HypA from Legionella pneumophila is a maturation factor that helps deliver nickel to hydrogenase. The site considered here combined one face of a helix near its N-terminus with a neighbouring strand near its C-terminus, and the binder was a nanobody.

Target sequence: MHELWLCKRIVEIIKQQATGNKCRKVKKIVLEIGQLVAVDKHALNFSFKVITQGTIAQNAELSIVEIPGEAICNSCQQIVPMKQYYDECLVCGNHSLTLTKGEELKVKSMVVE

Starting nanobody: EVQLVESGGGVVQPGGSLRLSCAASGFTVSTWILYWYRQAAGIERELIASILVSGTEVYVKSVKGRFTISRDNSENTMYLQMNSLRAEDTGLYYCATRPPSQPPSLGNLHWGQGTLVTVSS

Folding the sequences together gives this model.
């Protein structure tokens, strides 16, 4: 489901660019995907090829940047890594963490020519 | 009334850096689509970068890796950080904007006055 949602966002962005920019070709799309977000990269690549066929983004390079999970521990106030939901604070062992990074699911940038 | 005012242009040596600012009024920068265009002598005004309502940044190939578009909602201002400047970057730089509800056509853009960037030794 995340794969199809991302592809829908890509199509919306392409539509915003198509007319006002002299039909420029999209060469590269960069996605930011948080470490805690479950995305199948093979399914994403397949869906991307299908949905961009016949558009200005056909054959564009799809690049994924993973954003590491990071949280503030509510007990000790330290900034700690969080790789999975329910991880404990590596400093104090408390499980009460407020996630600050790692849930990104967005189109970061595009390159057009 | 929508107004855009560019600043930060100047003369710089090749390899140098400049930061252009586009102060906006009459709309909130986070809710409209924002653009940087440039125009060299004898050439049509060309799009070089944009930032969409979503925050997605769009670059033409010639500036990717050298230029970064950004916006600051608290200052209601858009920026263009230009690094590794080359002689061919010389031109008049314009900011422009449109609401996302209007079609992406040049006639729907609101324009600033332009700021001159000269890259020369």
């Amino acid at each position: 489901m995340h794969e199809l949602w991302l592809c829908k966002r890509i199509v919306e962005i392409i539509k915003q660019q198509a007319t006002g920019n002299k039909c420029r070709k999209v060469k590269k799309i960069v996605l930011e995907i948080g470490q805690l977000v479950a995305v199948d990269k093979h399914a994403l690549n397949f869906s991307f090829k299908v949905i961009t066929q016949g558009t200005i983004a056909q054959n564009a390079e799809l690049s994924i940047v993973e954003i590491p999970g990071e949280a503030i521990c509510n007990s000790c106030q330290q900034i700690v890594p969080m790789k999975q939901y329910y991880d404990e604070c590596l400093v104090c062992g408390n499980h009460s963490l407020t996630l600050t990074k790692g849930e990104e699911l967005k189109v970061k940038s595009m390159v057009v020519e | 009334e929508v107004q855009l005012v560019e600043s930060g242009g100047g003369v710089v040596q090749p390899g140098g850096s400049l930061r252009l600012s586009c102060a906006a009024s009459g709309f909130t920068v986070s809710t409209w689509i924002l653009y940087w265009y440039r125009q060299a002598a004898g050439i049509e005004r060309e799009l070089i970068a944009s930032i969409l309502v979503s925050g997605t940044e769009v670059y033409v190939k010639s500036v990717k890796g050298r230029f970064t578009i950004s916006r600051d909602n608290s200052e209601n201002t858009m920026y263009l950080q230009m690094n590794s400047l080359r002689a061919e970057d010389t031109g008049l730089y314009y900011c422009a904007t449109r609401p996302p509800s209007q079609p992406p056509s040049l006639g729907n853009l609101h324009w600033g006055q332009g700021t001159l960037v000269t890259v020369s030794s």

Residues are numbered sequentially along each chain, without an antibody numbering scheme. Nothing was measured: the structures were predicted, and each effect came from comparing computed interfaces.

In the starting design, the nanobody's CDR2 ran alongside the target strand, with Glu57, Tyr59 and framework Lys61 making backbone hydrogen bonds to HypA's Lys108, Met110 and Val112. Nanobody Leu52, Thr56 and Val58 rested against the helix, while Arg98 and Pro104 in CDR3 hydrogen-bonded to its backbone.

Trial 1 introduced Ser54Asn + Ser105His, and predicted affinity was lower. The serines had only grazed HypA, Ser54 at Arg9 and Ile13, and Ser105 at Gly20. Their replacements were just as peripheral, with Asn54 brushing target Ile13 and His105 brushing Thr19. Other nanobody residues even gained contacts with that threonine, so the contacts did not explain the decline. Both mutations were dropped.

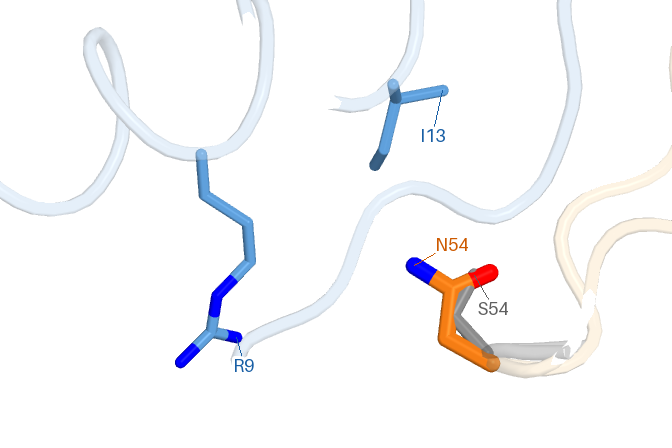
Ser54Asn near HypA's Arg9 and Ile13, with the old side chain in gray, the new one in orange and target residues in blue. Throughout, dashed lines are the polar contacts of just the one model drawn; the text follows the consensus of the predictions, so the two can differ.

In trial 2, Ser105Leu + Leu106Asn left predicted affinity about the same. Both original residues had lightly touched target Gly20. Leu105 stayed on the fringe, while Asn106 settled against that glycine and hydrogen-bonded to its backbone, which glycine leaves unusually accessible. Nanobody Ser50 also gained a hydrogen bond to target Gln17. Such bonds replace others made with water, which may be why they brought no benefit, and the starting design stayed.

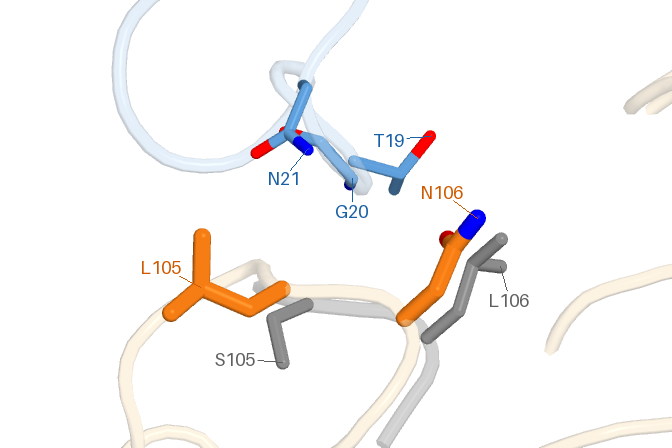
Ser105Leu + Leu106Asn beside HypA's Thr19, Gly20 and Asn21.

Trial 3 tested Val58Ile, with no appreciable effect on predicted affinity. Valine lay against target Gln17 and Val112, bridging helix and strand. Isoleucine, one carbon larger, also reached Met110, but nanobody Glu57 lost its salt bridge to target Lys108 and Thr56 lost its contact with target Ser109. The exchange appeared to be even, and the mutation was not kept.

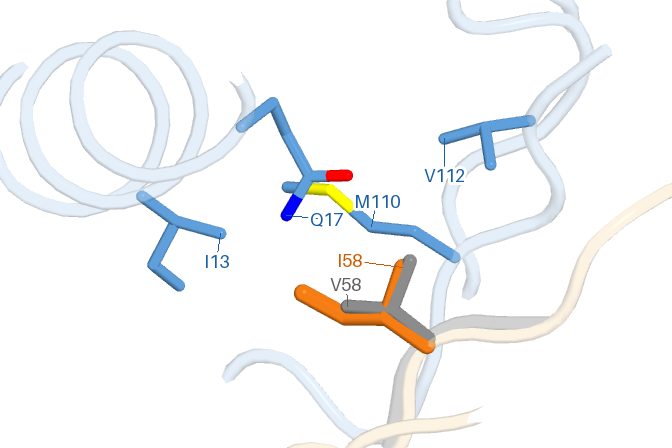
Val58Ile among HypA's Ile13, Gln17, Met110 and Val112.

Ile33Thr + Ser50Leu, in trial 4, was also expected to leave affinity largely unchanged. The smaller Thr33 gave up a faint contact with target Gln16, while Leu50 just reached Gln17 and Asn21 on HypA, where serine had made no lasting contact. Nanobody Lys61 gained a salt bridge to target Glu113 but also approached the like-charged Lys27. These changes may have cancelled out, and the pair was set aside.

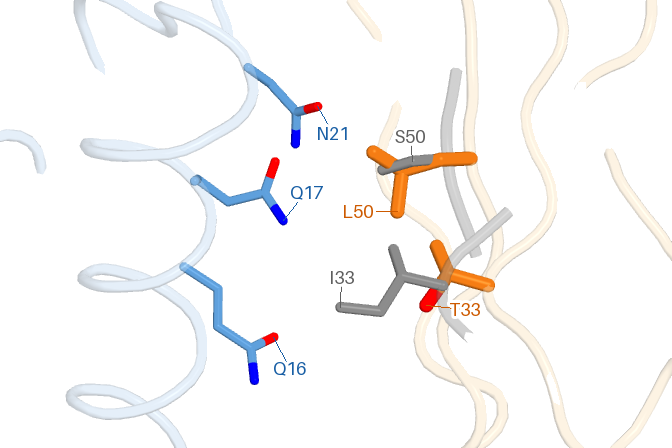
Ile33Thr + Ser50Leu with HypA's Gln16, Gln17 and Asn21.

Trial 5 combined Val58Ile + Pro104His, and predicted affinity was slightly higher. Ile58 again added a contact with target Met110. Pro104 had made a backbone hydrogen bond to target Gly20; histidine also bonded to that backbone, and it lay against both Gly20 and Asn21. Since Val58Ile alone had been neutral, the gain probably depended on the histidine, by itself or in combination. This became the best design so far.

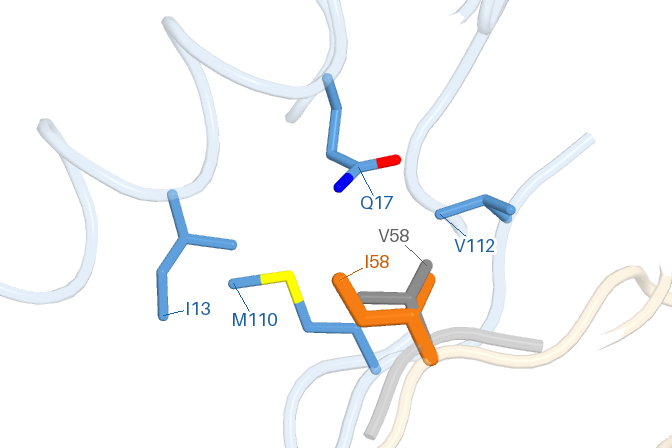
Val58Ile, one of the two mutations, with HypA's Ile13, Gln17, Met110 and Val112.

With Ile33Asn + Ile58Val in trial 6, predicted affinity hardly moved. Ile33 had made no stable contact in this background, whereas the amide of Asn33 hydrogen-bonded to target Gln16. Val58 touched the same three target residues as isoleucine. Elsewhere, His104 lost its hold on target Gly20, perhaps offsetting the new bond. Neither mutation was carried forward.

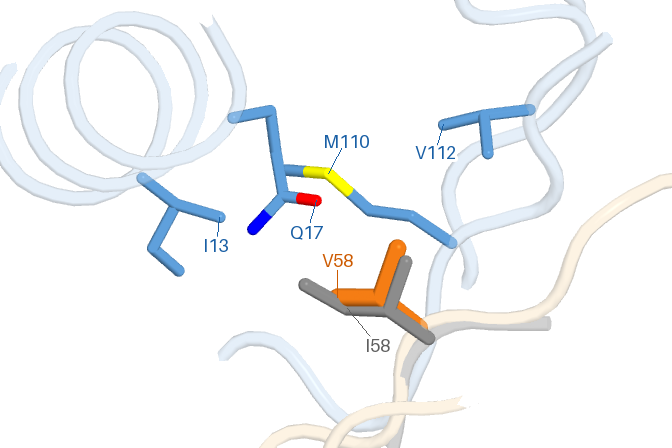
Ile58Val facing HypA's Ile13, Gln17, Met110 and Val112.

Trial 7, Thr28Ser + Gly107Glu, was expected to enhance affinity slightly. Neither position, in CDR1 and CDR3 respectively, held on to HypA before or after, and His104 lost its hydrogen bond to target Gly20. The contacts therefore offered no explanation. Replacing a flexible glycine might have restrained CDR3, but the two mutations were not tested separately. Both joined the best design so far.

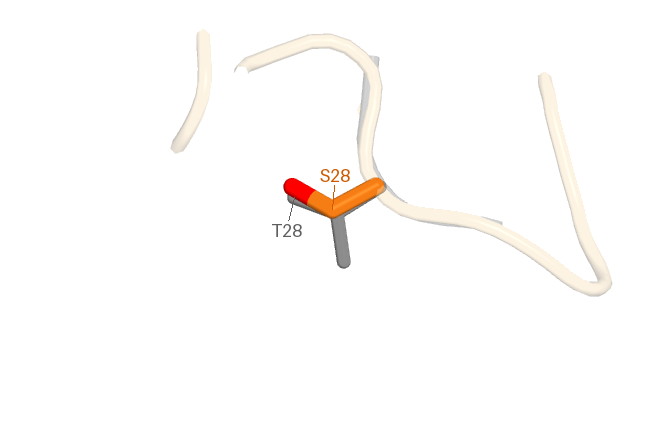
Thr28Ser, with no target residue near enough to be drawn.

Trial 8 made Trp32Tyr + His104Pro, and predicted affinity fell. Neither aromatic residue at CDR1 position 32 engaged the target. The restored proline traded histidine's packing against target Gly20 for a backbone hydrogen bond, and nanobody Leu47 lost contact with target Asn21. The result fitted the preference for histidine suggested by trial 5, although an indirect cost from Tyr32 was also possible. The pair was discarded.

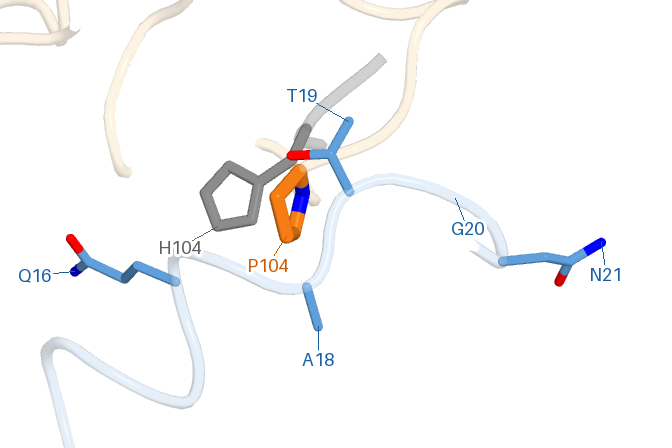
His104Pro near HypA's Gln16 and the stretch from Ala18 to Asn21.

Arg98Ser, in trial 9, gave slightly higher predicted affinity. The arginine had bonded to the backbone of target Gln16 in the starting design, but by now it had no consistent partner on HypA, and serine found none either. The only contact change was that Ile58 no longer reached target Met110. Any benefit from removing the long, charged side chain was presumably indirect. Ser98 was retained.

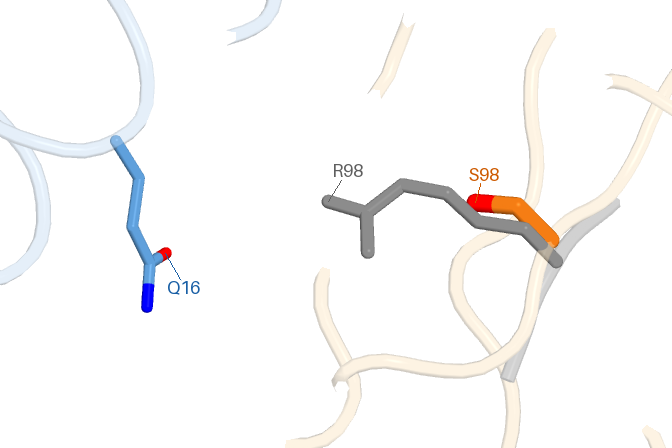
Arg98Ser with HypA's Gln16.

In trial 10, Gln102Ser made essentially no difference to predicted affinity. This CDR3 position had no lasting contact with either side chain, which probably explained its tolerance. Elsewhere the nanobody gained packing against target Ser109 and Met110 and lost it against Gly20. The best design so far kept Gln102.

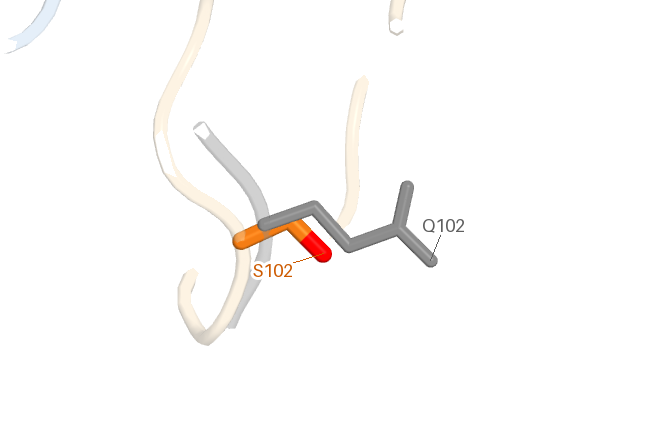
Gln102Ser, with no HypA residue within drawing distance.

Trial 11 introduced Glu57Pro, and predicted affinity was far lower. Glu57 had made backbone hydrogen bonds with target Lys108 and Met110, plus a salt bridge to that lysine. With proline, the nanobody could no longer be placed reliably on HypA. Proline lacks a backbone amide hydrogen and restricts the chain's shape, so it probably broke the strand pairing, although the lost charge may also have mattered. Glu57 stayed.

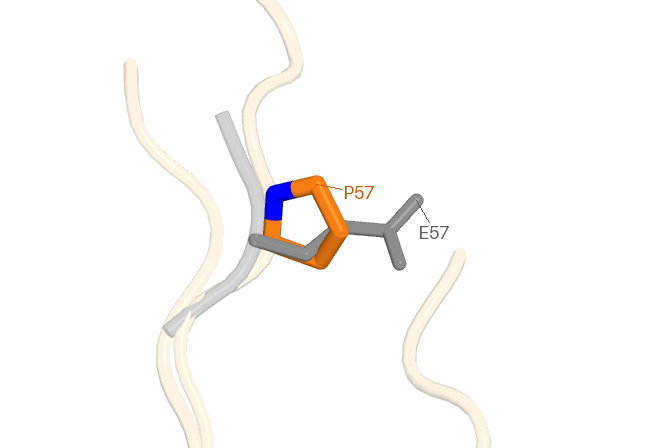
Glu57Pro, with the previous nanobody overlaid on the new pose and no target residue close enough to show.

Ile58Pro, in trial 12, was expected to reduce affinity sharply. Isoleucine had rested on target Gln17 and Val112, but the mutant was modelled in a different pose, with Pro58 against HypA's Leu90 and Val91. Position 58 lay between two residues that paired with the target strand, so proline plausibly distorted that segment as well as removing its packing. The mutation was rejected.

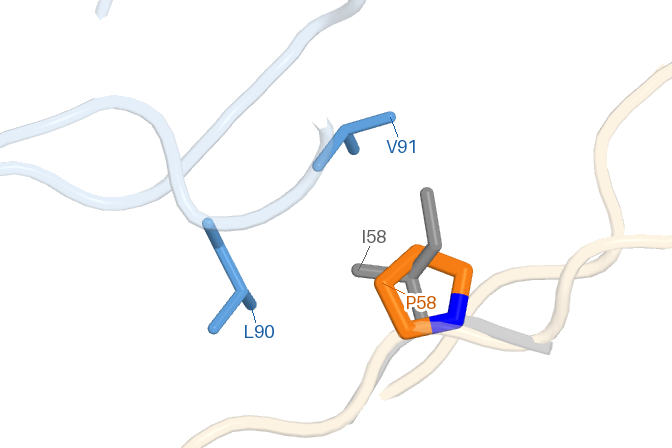
Ile58Pro near HypA's Leu90 and Val91, with the previous nanobody overlaid on the new pose.

Trial 13 tested Ile58Val alone, and predicted affinity was about the same. Valine preserved the contacts with target Gln17 and Val112. Both side chains are hydrophobic and branched at the beta carbon, a shape that suits strands, and as in trial 3 they seemed interchangeable. Ile58 remained in place.

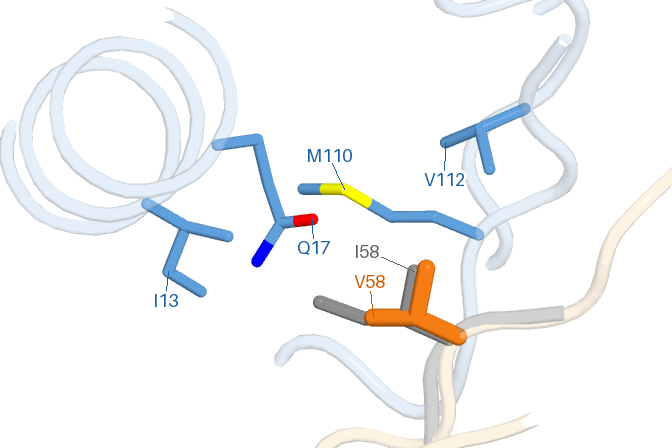
Ile58Val alongside HypA's Ile13, Gln17, Met110 and Val112.

Trial 14 brought Trp32Arg, and predicted affinity was higher. Neither tryptophan nor arginine made a stable contact with HypA. Elsewhere, nanobody Leu106 took over from Leu47 against target Asn21, and His104 stopped packing against target Gly20. The mutation may have altered how neighbouring CDR3 settled on the helix, but no direct contact accounted for the gain. Arg32 entered the best design so far.

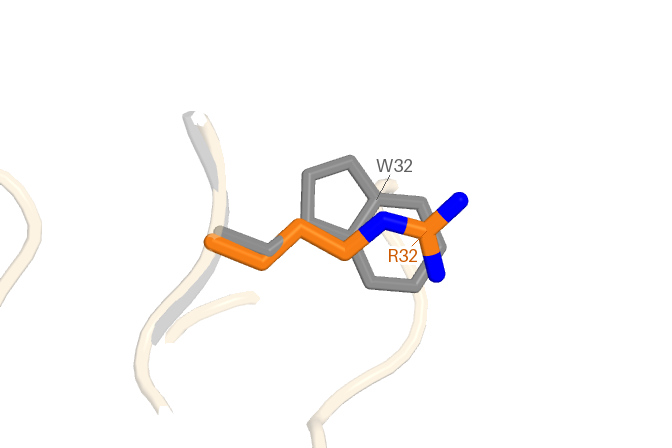
Trp32Arg, with no target residue close enough to appear.

In trial 15, Ile58Thr + Gln102Ser gave much lower predicted affinity. Ile58 had sat against target Gln17 and Val112, and Gln102 had been out of contact, but the mutant had no dependable binding pose. Because Gln102Ser alone had been neutral in an earlier background, Thr58 was the likelier cause. Threonine resembles valine in shape but swaps a methyl for a hydroxyl, which is probably costly to bury against a hydrophobic neighbour. Neither mutation was kept.

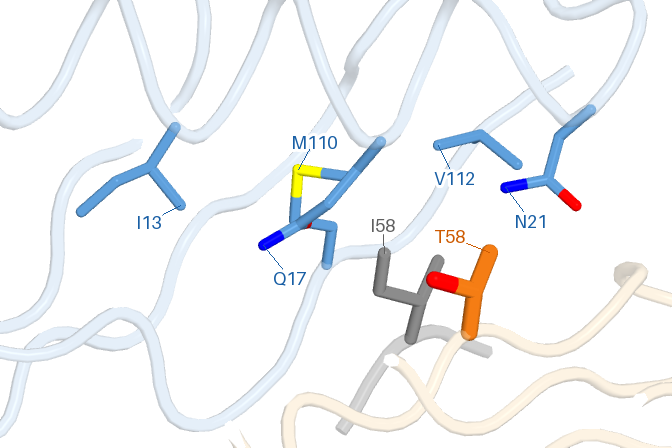
Ile58Thr with HypA's Ile13, Gln17, Asn21, Met110 and Val112.

Ser54Gly, in trial 16, left predicted affinity roughly level. Serine and glycine both merely skimmed target Arg9, suggesting that the hydroxyl contributed little. Ser54 was retained.

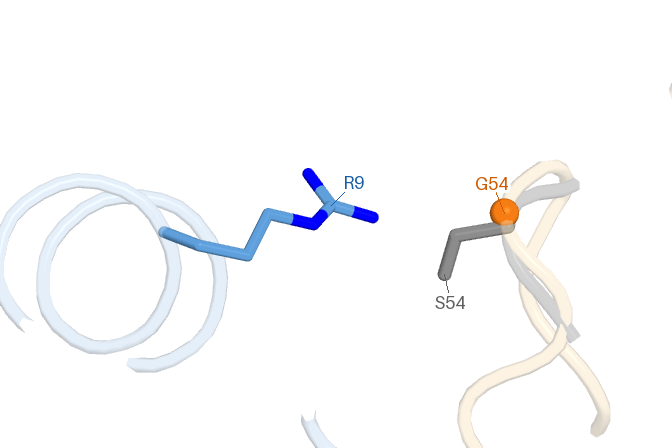
Ser54Gly next to HypA's Arg9.

The best design overall came from trial 14 and carried Thr28Ser + Trp32Arg + Val58Ile + Arg98Ser + Pro104His + Gly107Glu. Its predicted affinity was far higher than that of the starting nanobody, and its interface was modelled with confidence.

Final nanobody: EVQLVESGGGVVQPGGSLRLSCAASGFSVSTRILYWYRQAAGIERELIASILVSGTEIYVKSVKGRFTISRDNSENTMYLQMNSLRAEDTGLYYCATSPPSQPHSLENLHWGQGTLVTVSS

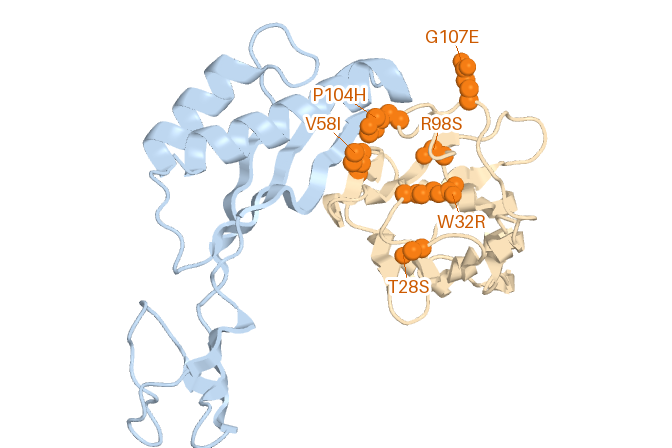
The final complex, with HypA in pale blue, the nanobody in pale orange and side chains that differ from the start as orange spheres.

Taken together, the predictions favored a binder that paired with HypA's C-terminal strand. Nanobody positions 57, 59 and 61 supplied backbone hydrogen bonds to target Lys108, Met110 and Val112, and the acidic Glu57 complemented the lysine. Around them, nanobody Leu52 and Thr56 covered target Ile13, Thr56 also bonded to the backbone of target Val107, and Lys64 lay on target Val111, though these three nanobody residues were never varied. Position 58 called for a branched hydrophobic side chain, with valine and isoleucine serving about equally well.

At the helix, the predictions leaned toward His104, which finished against target Gln16, with Leu106 against target Asn21. They also favored Arg32, and more mildly Ser98 and the Ser28 and Glu107 pair, all without steady target contact, whereas extra hydrogen bonds at the rim brought no reliable gain. The clearest things to avoid were proline at position 57 or 58 and, most likely, a polar side chain at 58.